The starting design is an 80-residue minibinder that lays one strand alongside a strand of its target, a bacterial DUF6036 domain-containing protein. Every structure and outcome here reflects how a computational model sees the interface, and none was measured in a lab.

Target: MGDGEPEELESRAPEGKDLAFLCRELNERNAQYVIVGGFAIIAAGYARTTVDIDILIGNSVENEARVFDALAKLPDGCVRELQPGDVGAYMVVRVADEIVVDLMASASGIGYDEASKDIVWRELAGVQIPFASPALLWRMKRVTGRDKDAGDLSFLRQWFASQGQAPPP

Starting binder: MSERAEELRRRLIAFLFGGDGRRRVYRVAVDPAGLARMLPLVDSPAFRADRLDPDDPSEVFPELMRAIDEALDRYERQNR

Predicted complex (target, then binder):
């Protein structure tokens, strides 16, 4: 039998206000980050839900510490379990607080320095948020995307067509 | 692959993308040894299989799937 109460222990799906709250904390600390995955696809105009916040971060111990400080503002402080260098050492570090935040130093071989050149800034609830562009999302999902990405990839093809473009190779 | 290995595979995937209902940190490796160390959790009678959700929007990478299969092989050899 699992530990504790089912609903009190399980994370809830994040909403736009959760993203704005976290990104405000990140911005106040001058963290290097890009929002990728589900929220970035949603921000590009795809009507779907997502179950976590996916963040690609700059891979320095100094930046990692800024990100951890921001995540420490989440209700359970789960991020305090992490050690310096953990985000760079693993494929992804999942912080399952009240909401789930996935931290990565690289997505599909693309690190922060490269990703930061291909972002779309959008404002949400007064907070400026760096989202991965549709082109960047395509590159990330095309390389590692599988059957579960079909909807996202179909949306991205449609997005490129609306711009008079073909998707990047 | 045996019926047990298939069930453990499904449980590990469900855990990686849905968790075990606990608020904590998970360090997810592509490394088969790291994944094999997670298998006792999902092989436990206490693991709640009702967290398996076919609508999970998480990505599944071929490298991760191969690492999962190798982790299952390691685990089964250890528990023969």
């Amino acid at each position: 039998m699992g530990d504790g109460e089912p609903e009190e222990l399980e994370s809830r799906a994040p909403e736009g206000k959760d993203l704005a709250f976290l990104c405000r904390e990140l911005n106040e600390r001058n963290a290097q980050y890009v929002i990728v995955g589900g929220f970035a696809i949603i921000a590009a105009g795809y009507a779907r839900t997502t179950v976590d916040i996916d963040i690609l971060i700059g891979n320095s111990v100094e930046n990692e510490a800024r990100v951890f400080d921001a995540l420490a503002k989440l209700p359970d402080g789960c991020v305090r379990e992490l050690q310096p260098g953990d985000v760079g050492a693993y494929m992804v570090v999942r912080v399952a607080d009240e909401i789930v935040v996935d931290l990565m130093a690289s997505a599909s071989g693309i690190g922060y320095d490269e990703a930061s050149k291909d972002i779309v800034w959008r404002e949400l609830a007064g907070v400026q948020i760096p989202f991965a562009s549709p082109a960047l999302l395509w590159r990330m999902k095309r390389v590692t995307g599988r059957d579960k990405d079909a909807g996202d990839l179909s949306f991205l093809r449609q997005w490129f067509a609306s711009q008079g473009q073909a998707p990047p190779p | 692959m045996s019926e047990r290995a298939e069930e453990l595979r499904r449980r590990l995937i469900a855990f990686l993308f849905g968790g075990d209902g606990r608020r904590r940190v998970y360090r997810v490796a592509v490394d088969p040894a790291g994944l094999a160390r997670m298998l006792p959790l999902v092989d436990s009678p206490a693991f709640r299989a009702d967290r398996l959700d076919p609508d999970d929007p998480s990505e599944v990478f071929p490298e991760l799937m191969r690492a999962i299969d190798e982790a299952l092989d390691r685990y089964e050899r250890q528990n023969r």

Binder Arg24, Tyr26 and Val28 form backbone hydrogen bonds along the target's Met91 to Ala96 stretch. Around this pairing, binder Arg23, Arg27, Arg51 and Glu59 form salt bridges with target Asp76, Asp86, Glu10 and Lys141, respectively. Each round modifies the baseline, meaning the best binder so far, and is compared with it.

Round 1 changes Arg27 to Glu. Besides pairing with target Asp86, this strand arginine hydrogen-bonds to the Glu81 backbone and rests against Tyr90. In this variant, the predicted interaction is weakened. The model cannot place the binder reliably, plausibly because a negative charge would now face Asp86.

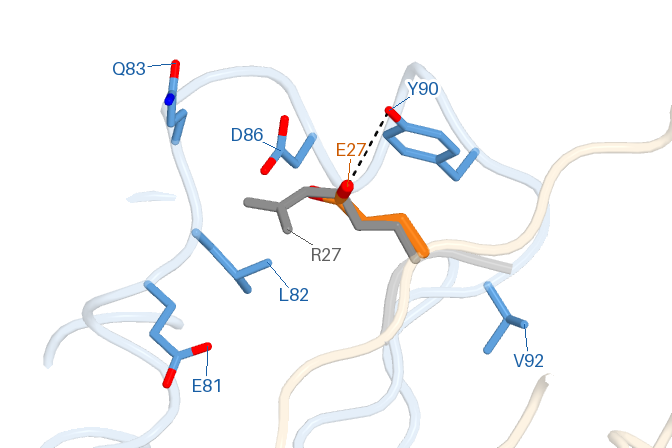
Arg27 to Glu near target Glu81, Asp86 and Tyr90, with the old side chain gray, the new one orange and target residues blue. In every panel, a dashed line is a polar contact in that particular model; the text goes by what most predictions agree on, which may be fewer bonds.

Round 2 combines Gly21 to Lys, Arg27 to Val and Arg51 to His. Loop residue Gly21 grazes target Leu9 and Glu10, while the arginines pair with Asp86 and Glu10. Swapped into the baseline, these replacements impair predicted binding. No dependable pose emerges. Losing the salt bridges is a reasonable explanation, though the individual effects cannot be separated.

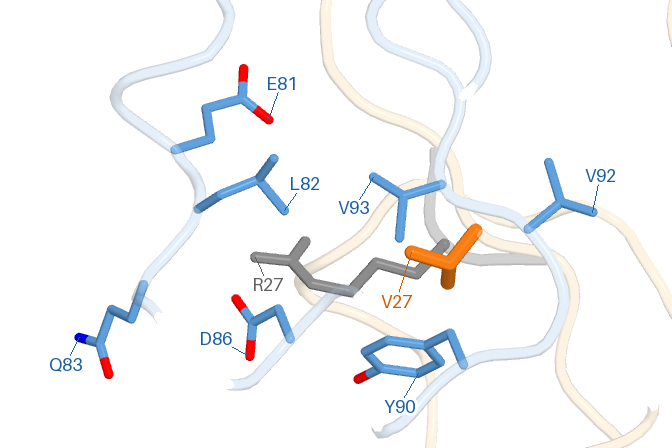
Arg27 to Val beside target Glu81, Asp86 and Tyr90.

Round 3 tries Arg22 to Gly, Gly34 to Gln and Leu41 to Asn. Arg22 brushes target Leu9 and Ala96 from a loop, and the other two sit in the second helix without consistent target contact. The set makes modelled binding weaker, leaving the pose uncertain. Interface contacts explain little here, so the cost may lie in the binder's own fold.

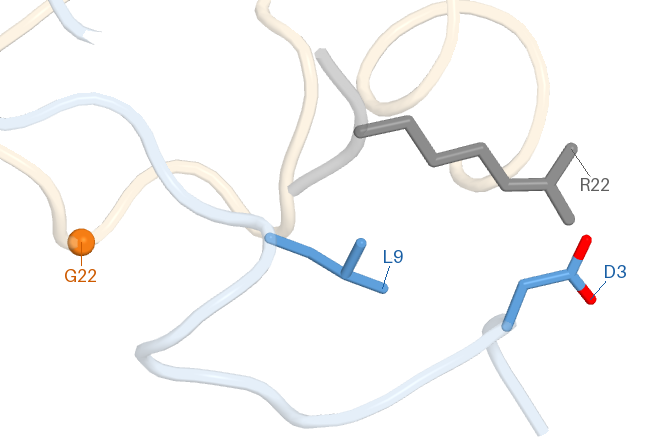
Arg22 to Gly, with the designs superimposed, near target Asp3 and Leu9.

Round 4 changes Arg27 to Phe, again at the site formed by target Glu81, Asp86 and Tyr90. On this prediction, the replacement would make binding weaker. There is no trustworthy pose to inspect. A ring could in principle lie against Tyr90, but it cannot supply arginine's charge or side-chain hydrogen bonds.

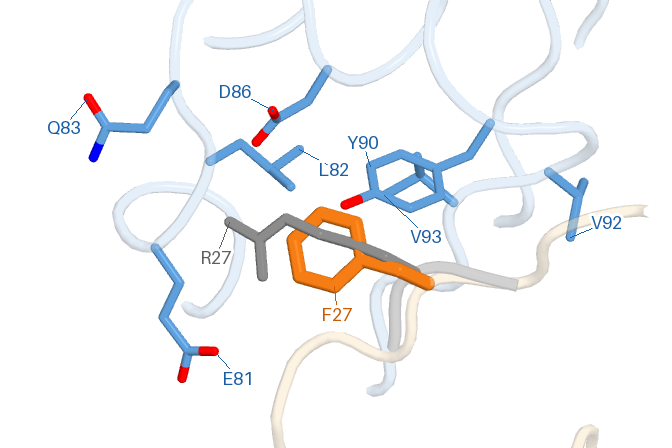
Arg27 to Phe beside target Glu81, Asp86 and Tyr90.

Round 5 changes Glu59 to Val. This loop glutamate pairs with target Lys141 but also lies near the negative Asp149. The predicted binding verdict is an improvement, and the variant becomes the baseline. Val59 nestles against target Val36, Asp54 and Met104. Neighbouring binder Ser58 gains contact with Gly37 and hydrogen bonds to Asp54 and Lys141, while binder Arg51 loses its salt bridge. Nonpolar packing and relief of repulsion probably outweigh the lost charge pairs.

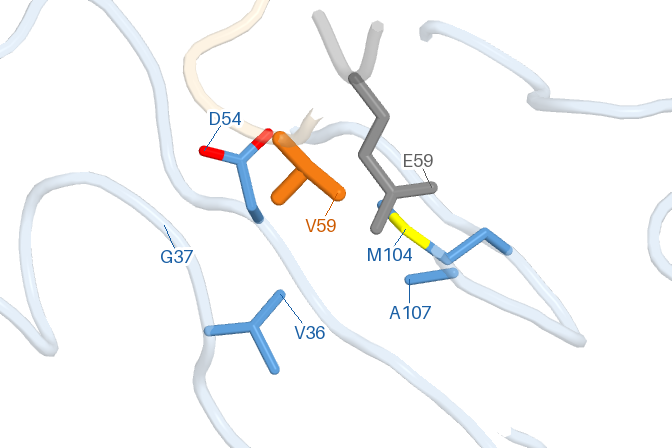
Glu59 to Val, with the designs superimposed, among target Val36, Asp54 and Met104.

Round 6 tries Arg27 to Met, where the arginine still engages target Glu81, Asp86 and Tyr90. In this variant, the computed interaction is greatly weakened, and the binder's placement is unresolved. Methionine is long and flexible but neutral, suggesting that reach cannot substitute for arginine's charged tip.

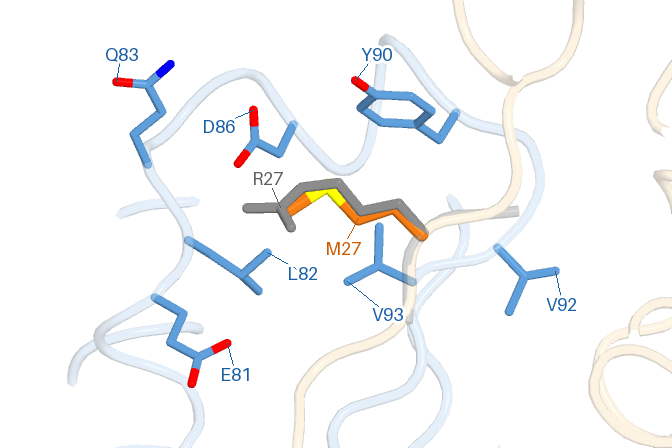
Arg27 to Met beside target Glu81, Asp86 and Tyr90.

Round 7 combines Val28 to Met, Asp56 to Gly and Val59 to Leu. Val28 lies against target Val92, loop residue Asp56 engages Arg146 and Lys148, and Val59 touches Val36, Asp54 and Met104. Swapped into the baseline, the trio severely impairs predicted binding. With no reliable pose, I can only suggest crowding by the longer side chains, or a looser loop lacking its salt bridge to Arg146.

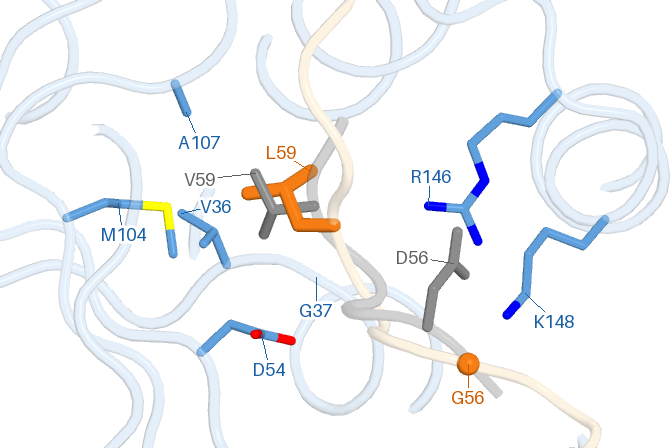
Val59 to Leu and Asp56 to Gly near target Asp54, Met104, Arg146 and Lys148.

Round 8 changes Val30 to Lys, just past the binder strand, where valine lightly contacts target Met91. The replacement makes predicted binding much weaker, and no convincing pose appears. Losing so slight a contact does not explain so large a drop.

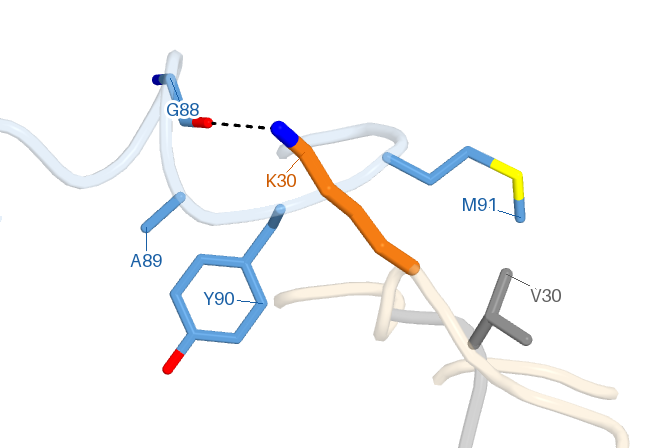
Val30 to Lys near target Gly88, Ala89, Tyr90 and Met91.

Round 9 tries Arg24 to Trp, Arg27 to Tyr and Asp53 to Phe. Arg24 pairs through its backbone with target Ala96, Arg27 holds Asp86, and loop residue Asp53 skims Arg94. On this prediction, the three would make binding far weaker. The pose is again uncertain. The result fits the earlier Arg27 replacements, although the other two aromatics may contribute.

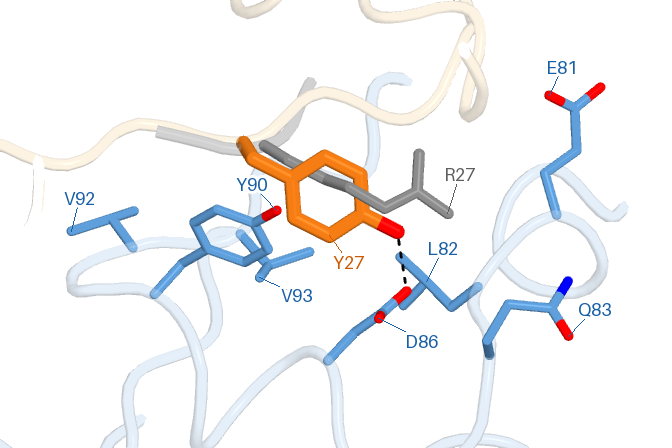
Arg27 to Tyr beside target Glu81, Asp86 and Tyr90.

Round 10 combines Ala29 to Pro, Val30 to Lys and Val59 to Ile. Ala29 rests on target Tyr90, Val30 grazes Met91, and Val59 meets Val36, Asp54 and Met104. The computed binding verdict is a large improvement, so all three enter the baseline.

Pro29 only brushes target Tyr90 and Met91, but Lys30 lies along Ala89, Tyr90 and Met91 and hydrogen-bonds to the Gly88 backbone. Ile59 contacts target Asp54, Asp102 and Met104. Binder Glu63 picks up Met91 and Ser108, while Ser58 gives up Gly37 and its backbone bond to Lys141. Since Lys30 alone fares badly in round 8, context evidently matters. Proline may stiffen the loop and orient the lysine, but no variant separates that from the effect of Ile59.

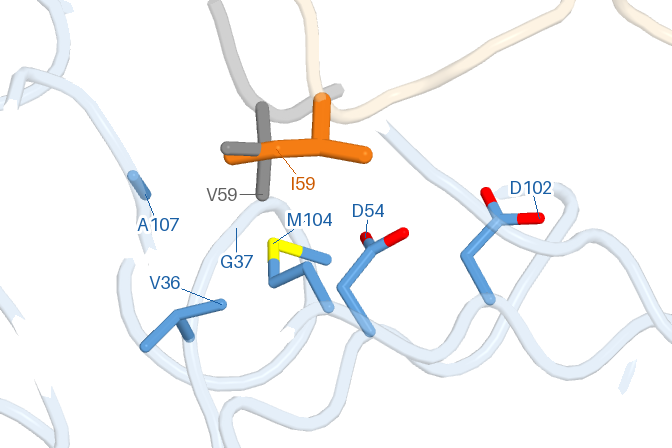
Val59 to Ile among target Asp54, Asp102 and Met104.

Round 11 changes Phe61 to Tyr in the third helix, where the ring sits against target Met91, Val92 and Ala107. In this variant, the modelled interaction is weakened. Tyr61 contacts target Thr144 and Arg146 instead, while binder Ile59 gains a backbone bond to Ser108 and Val60 meets Met91. The added hydroxyl may be awkward to accommodate, though the contacts do not settle why.

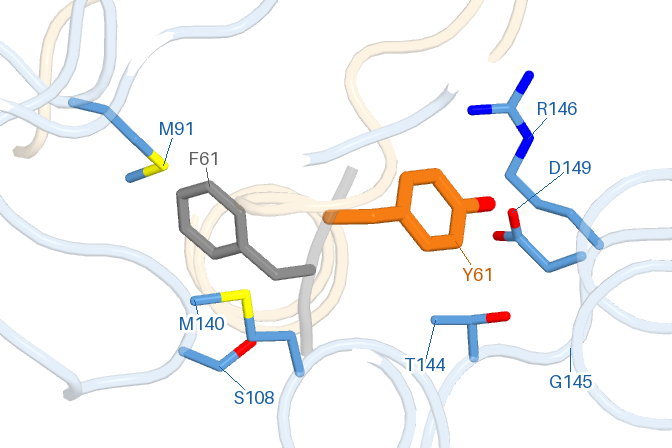
Phe61 to Tyr near target Met91, Thr144 and Arg146.

Round 12 changes Gly21 to Ile, at a loop position only just touching target Leu9 and Glu10. Swapped into the baseline, it sharply impairs predicted binding. Ile21 merely skims target Glu8 and Leu9, and binder Arg24 gains contact with Cys78, but Arg23 loses its hold on Asp76, Asp97 and Glu98. Glycine probably permits a loop shape that presents Arg23 to this acidic patch.

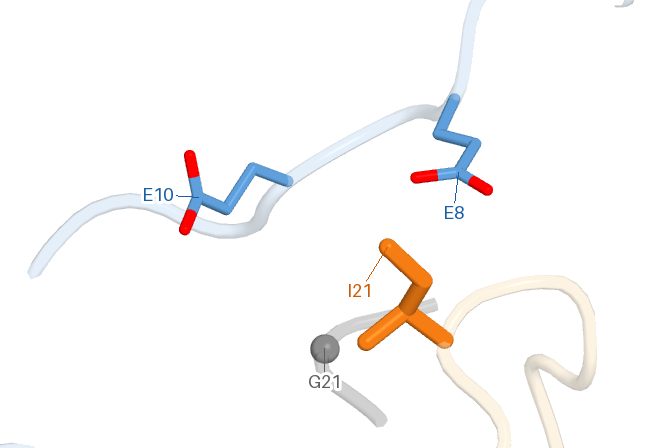
Gly21 to Ile near target Glu8 and Glu10.

Round 13 tries Val25 to Glu. This strand valine tucks against target Glu81, Leu82 and Val95, with a backbone hydrogen bond to Glu81. The replacement makes computed binding weaker. Glu25 still touches Glu81 and Leu82 but loses Val95 and the hydrogen bond, and binder Glu63 leaves Ser108. A carboxylate likely suits neither the greasy surface nor its acidic neighbour.

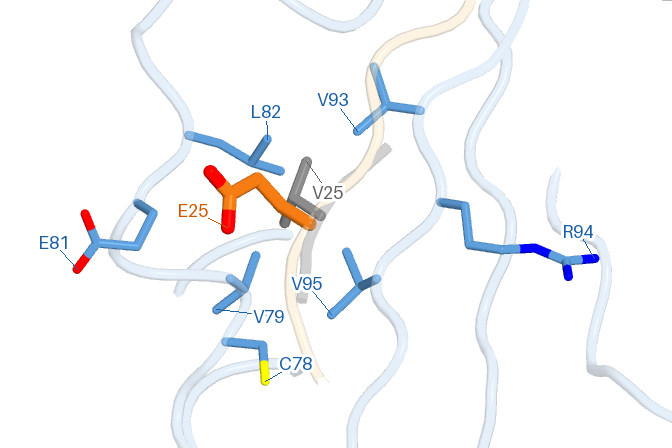
Val25 to Glu among target Glu81, Leu82 and Val95.

Round 14 pairs Asp56 to Val with Ile59 to Val. Asp56 now makes only glancing contact with target Asp52, Arg94 and Lys148, while Ile59 meets Asp54, Asp102 and Met104. On this prediction, the pair would make binding stronger, and both join the baseline.

The Val56 backbone hydrogen-bonds to target Arg146. Val59 lies against Met104, Ala107 and Met140 and bonds through its backbone to Ser108. Binder Arg27 adds packing against Asp86 and Arg51 regains Glu10, although Asp55 approaches the like-charged target Asp52 and Glu63 loses Ser108. The loop seems to settle into a better position, which neither replacement can claim alone.

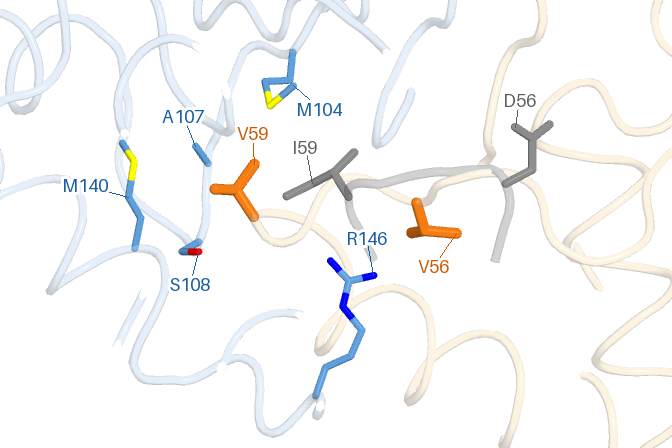
Ile59 to Val and Asp56 to Val, with the designs superimposed, near target Met104, Ser108, Met140 and Arg146.

Round 15 changes Val28 to Trp. The valine pairs with the backbone of target Met91 and Val92 and leans on Val92. The predicted binding verdict is much worse. The backbone bonds survive, but Trp28 leans on Met91 instead, and binder Arg27 loses its packing against Asp86. The bulky ring probably disturbs how the strand sits.

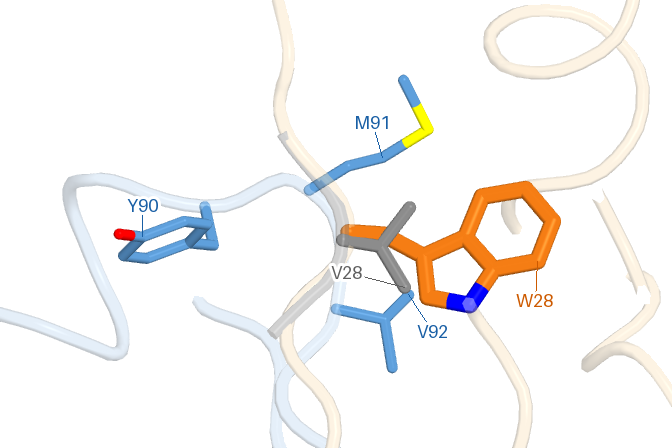
Val28 to Trp beside target Tyr90, Met91 and Val92.

Round 16 combines Phe17 to Gly, Asp55 to Met and Val59 to Ala. Phe17, in the first helix, covers target Val92 and Arg94. Loop residue Asp55 touches Val51 and forms a salt bridge with Lys148, and Val59 meets Met104, Ala107 and Met140. In this variant, the predicted interaction is greatly weakened.

All three positions keep their backbone hydrogen bonds, but of those other contacts only Ala107 remains. Binder Pro57 gains contact with target Val92 as Val60 loses it, and Ser58 trades Lys141 for Asp149. Lost nonpolar packing and the missing salt bridge are both plausible causes.

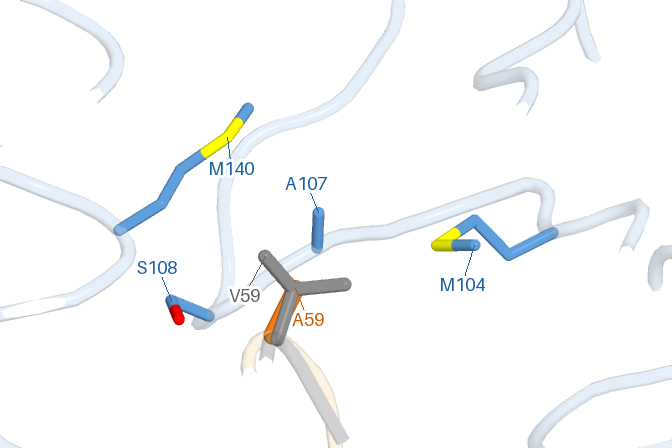
Val59 to Ala among target Met104, Ala107, Ser108 and Met140.

The best design overall comes from round 14 and is predicted to bind far better than the start, with a confidently modelled interface. Its net replacements are Ala29 to Pro, Val30 to Lys, Asp56 to Val and Glu59 to Val.

Final binder: MSERAEELRRRLIAFLFGGDGRRRVYRVPKDPAGLARMLPLVDSPAFRADRLDPDVPSVVFPELMRAIDEALDRYERQNR

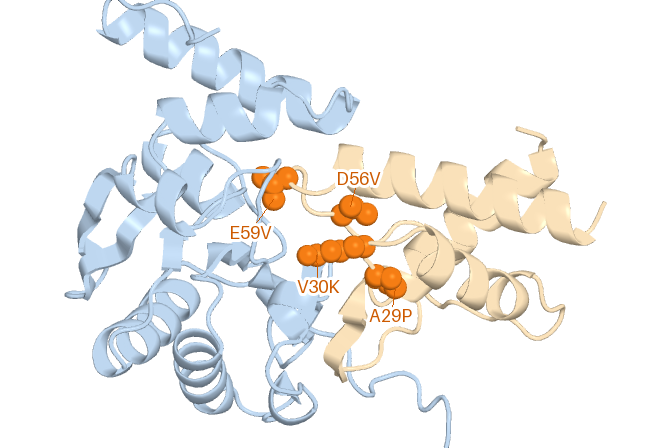
The final complex, with the target pale blue, the binder pale orange and side chains that differ from the start as orange spheres.

For this target, the predictions favor a binder strand paired along Met91 to Ala96, with compact nonpolar side chains at binder positions 25 and 28. Position 27 wants arginine facing target Asp86, as every alternative tried ranks lower. They also favor keeping binder Gly21, with Arg23 on the acidic patch, along with Phe61 and, less certainly, Phe17 and Asp55. Position 59 does best with a branched hydrophobe, valine or isoleucine, against target Met104. Binder Lys30 is supported only as introduced with Pro29 and Ile59, and Val56 only together with Val59. The things to avoid are glutamate at 25, 27 or 59, a hydroxyl on the ring at 61, and bulk at 21 or 28.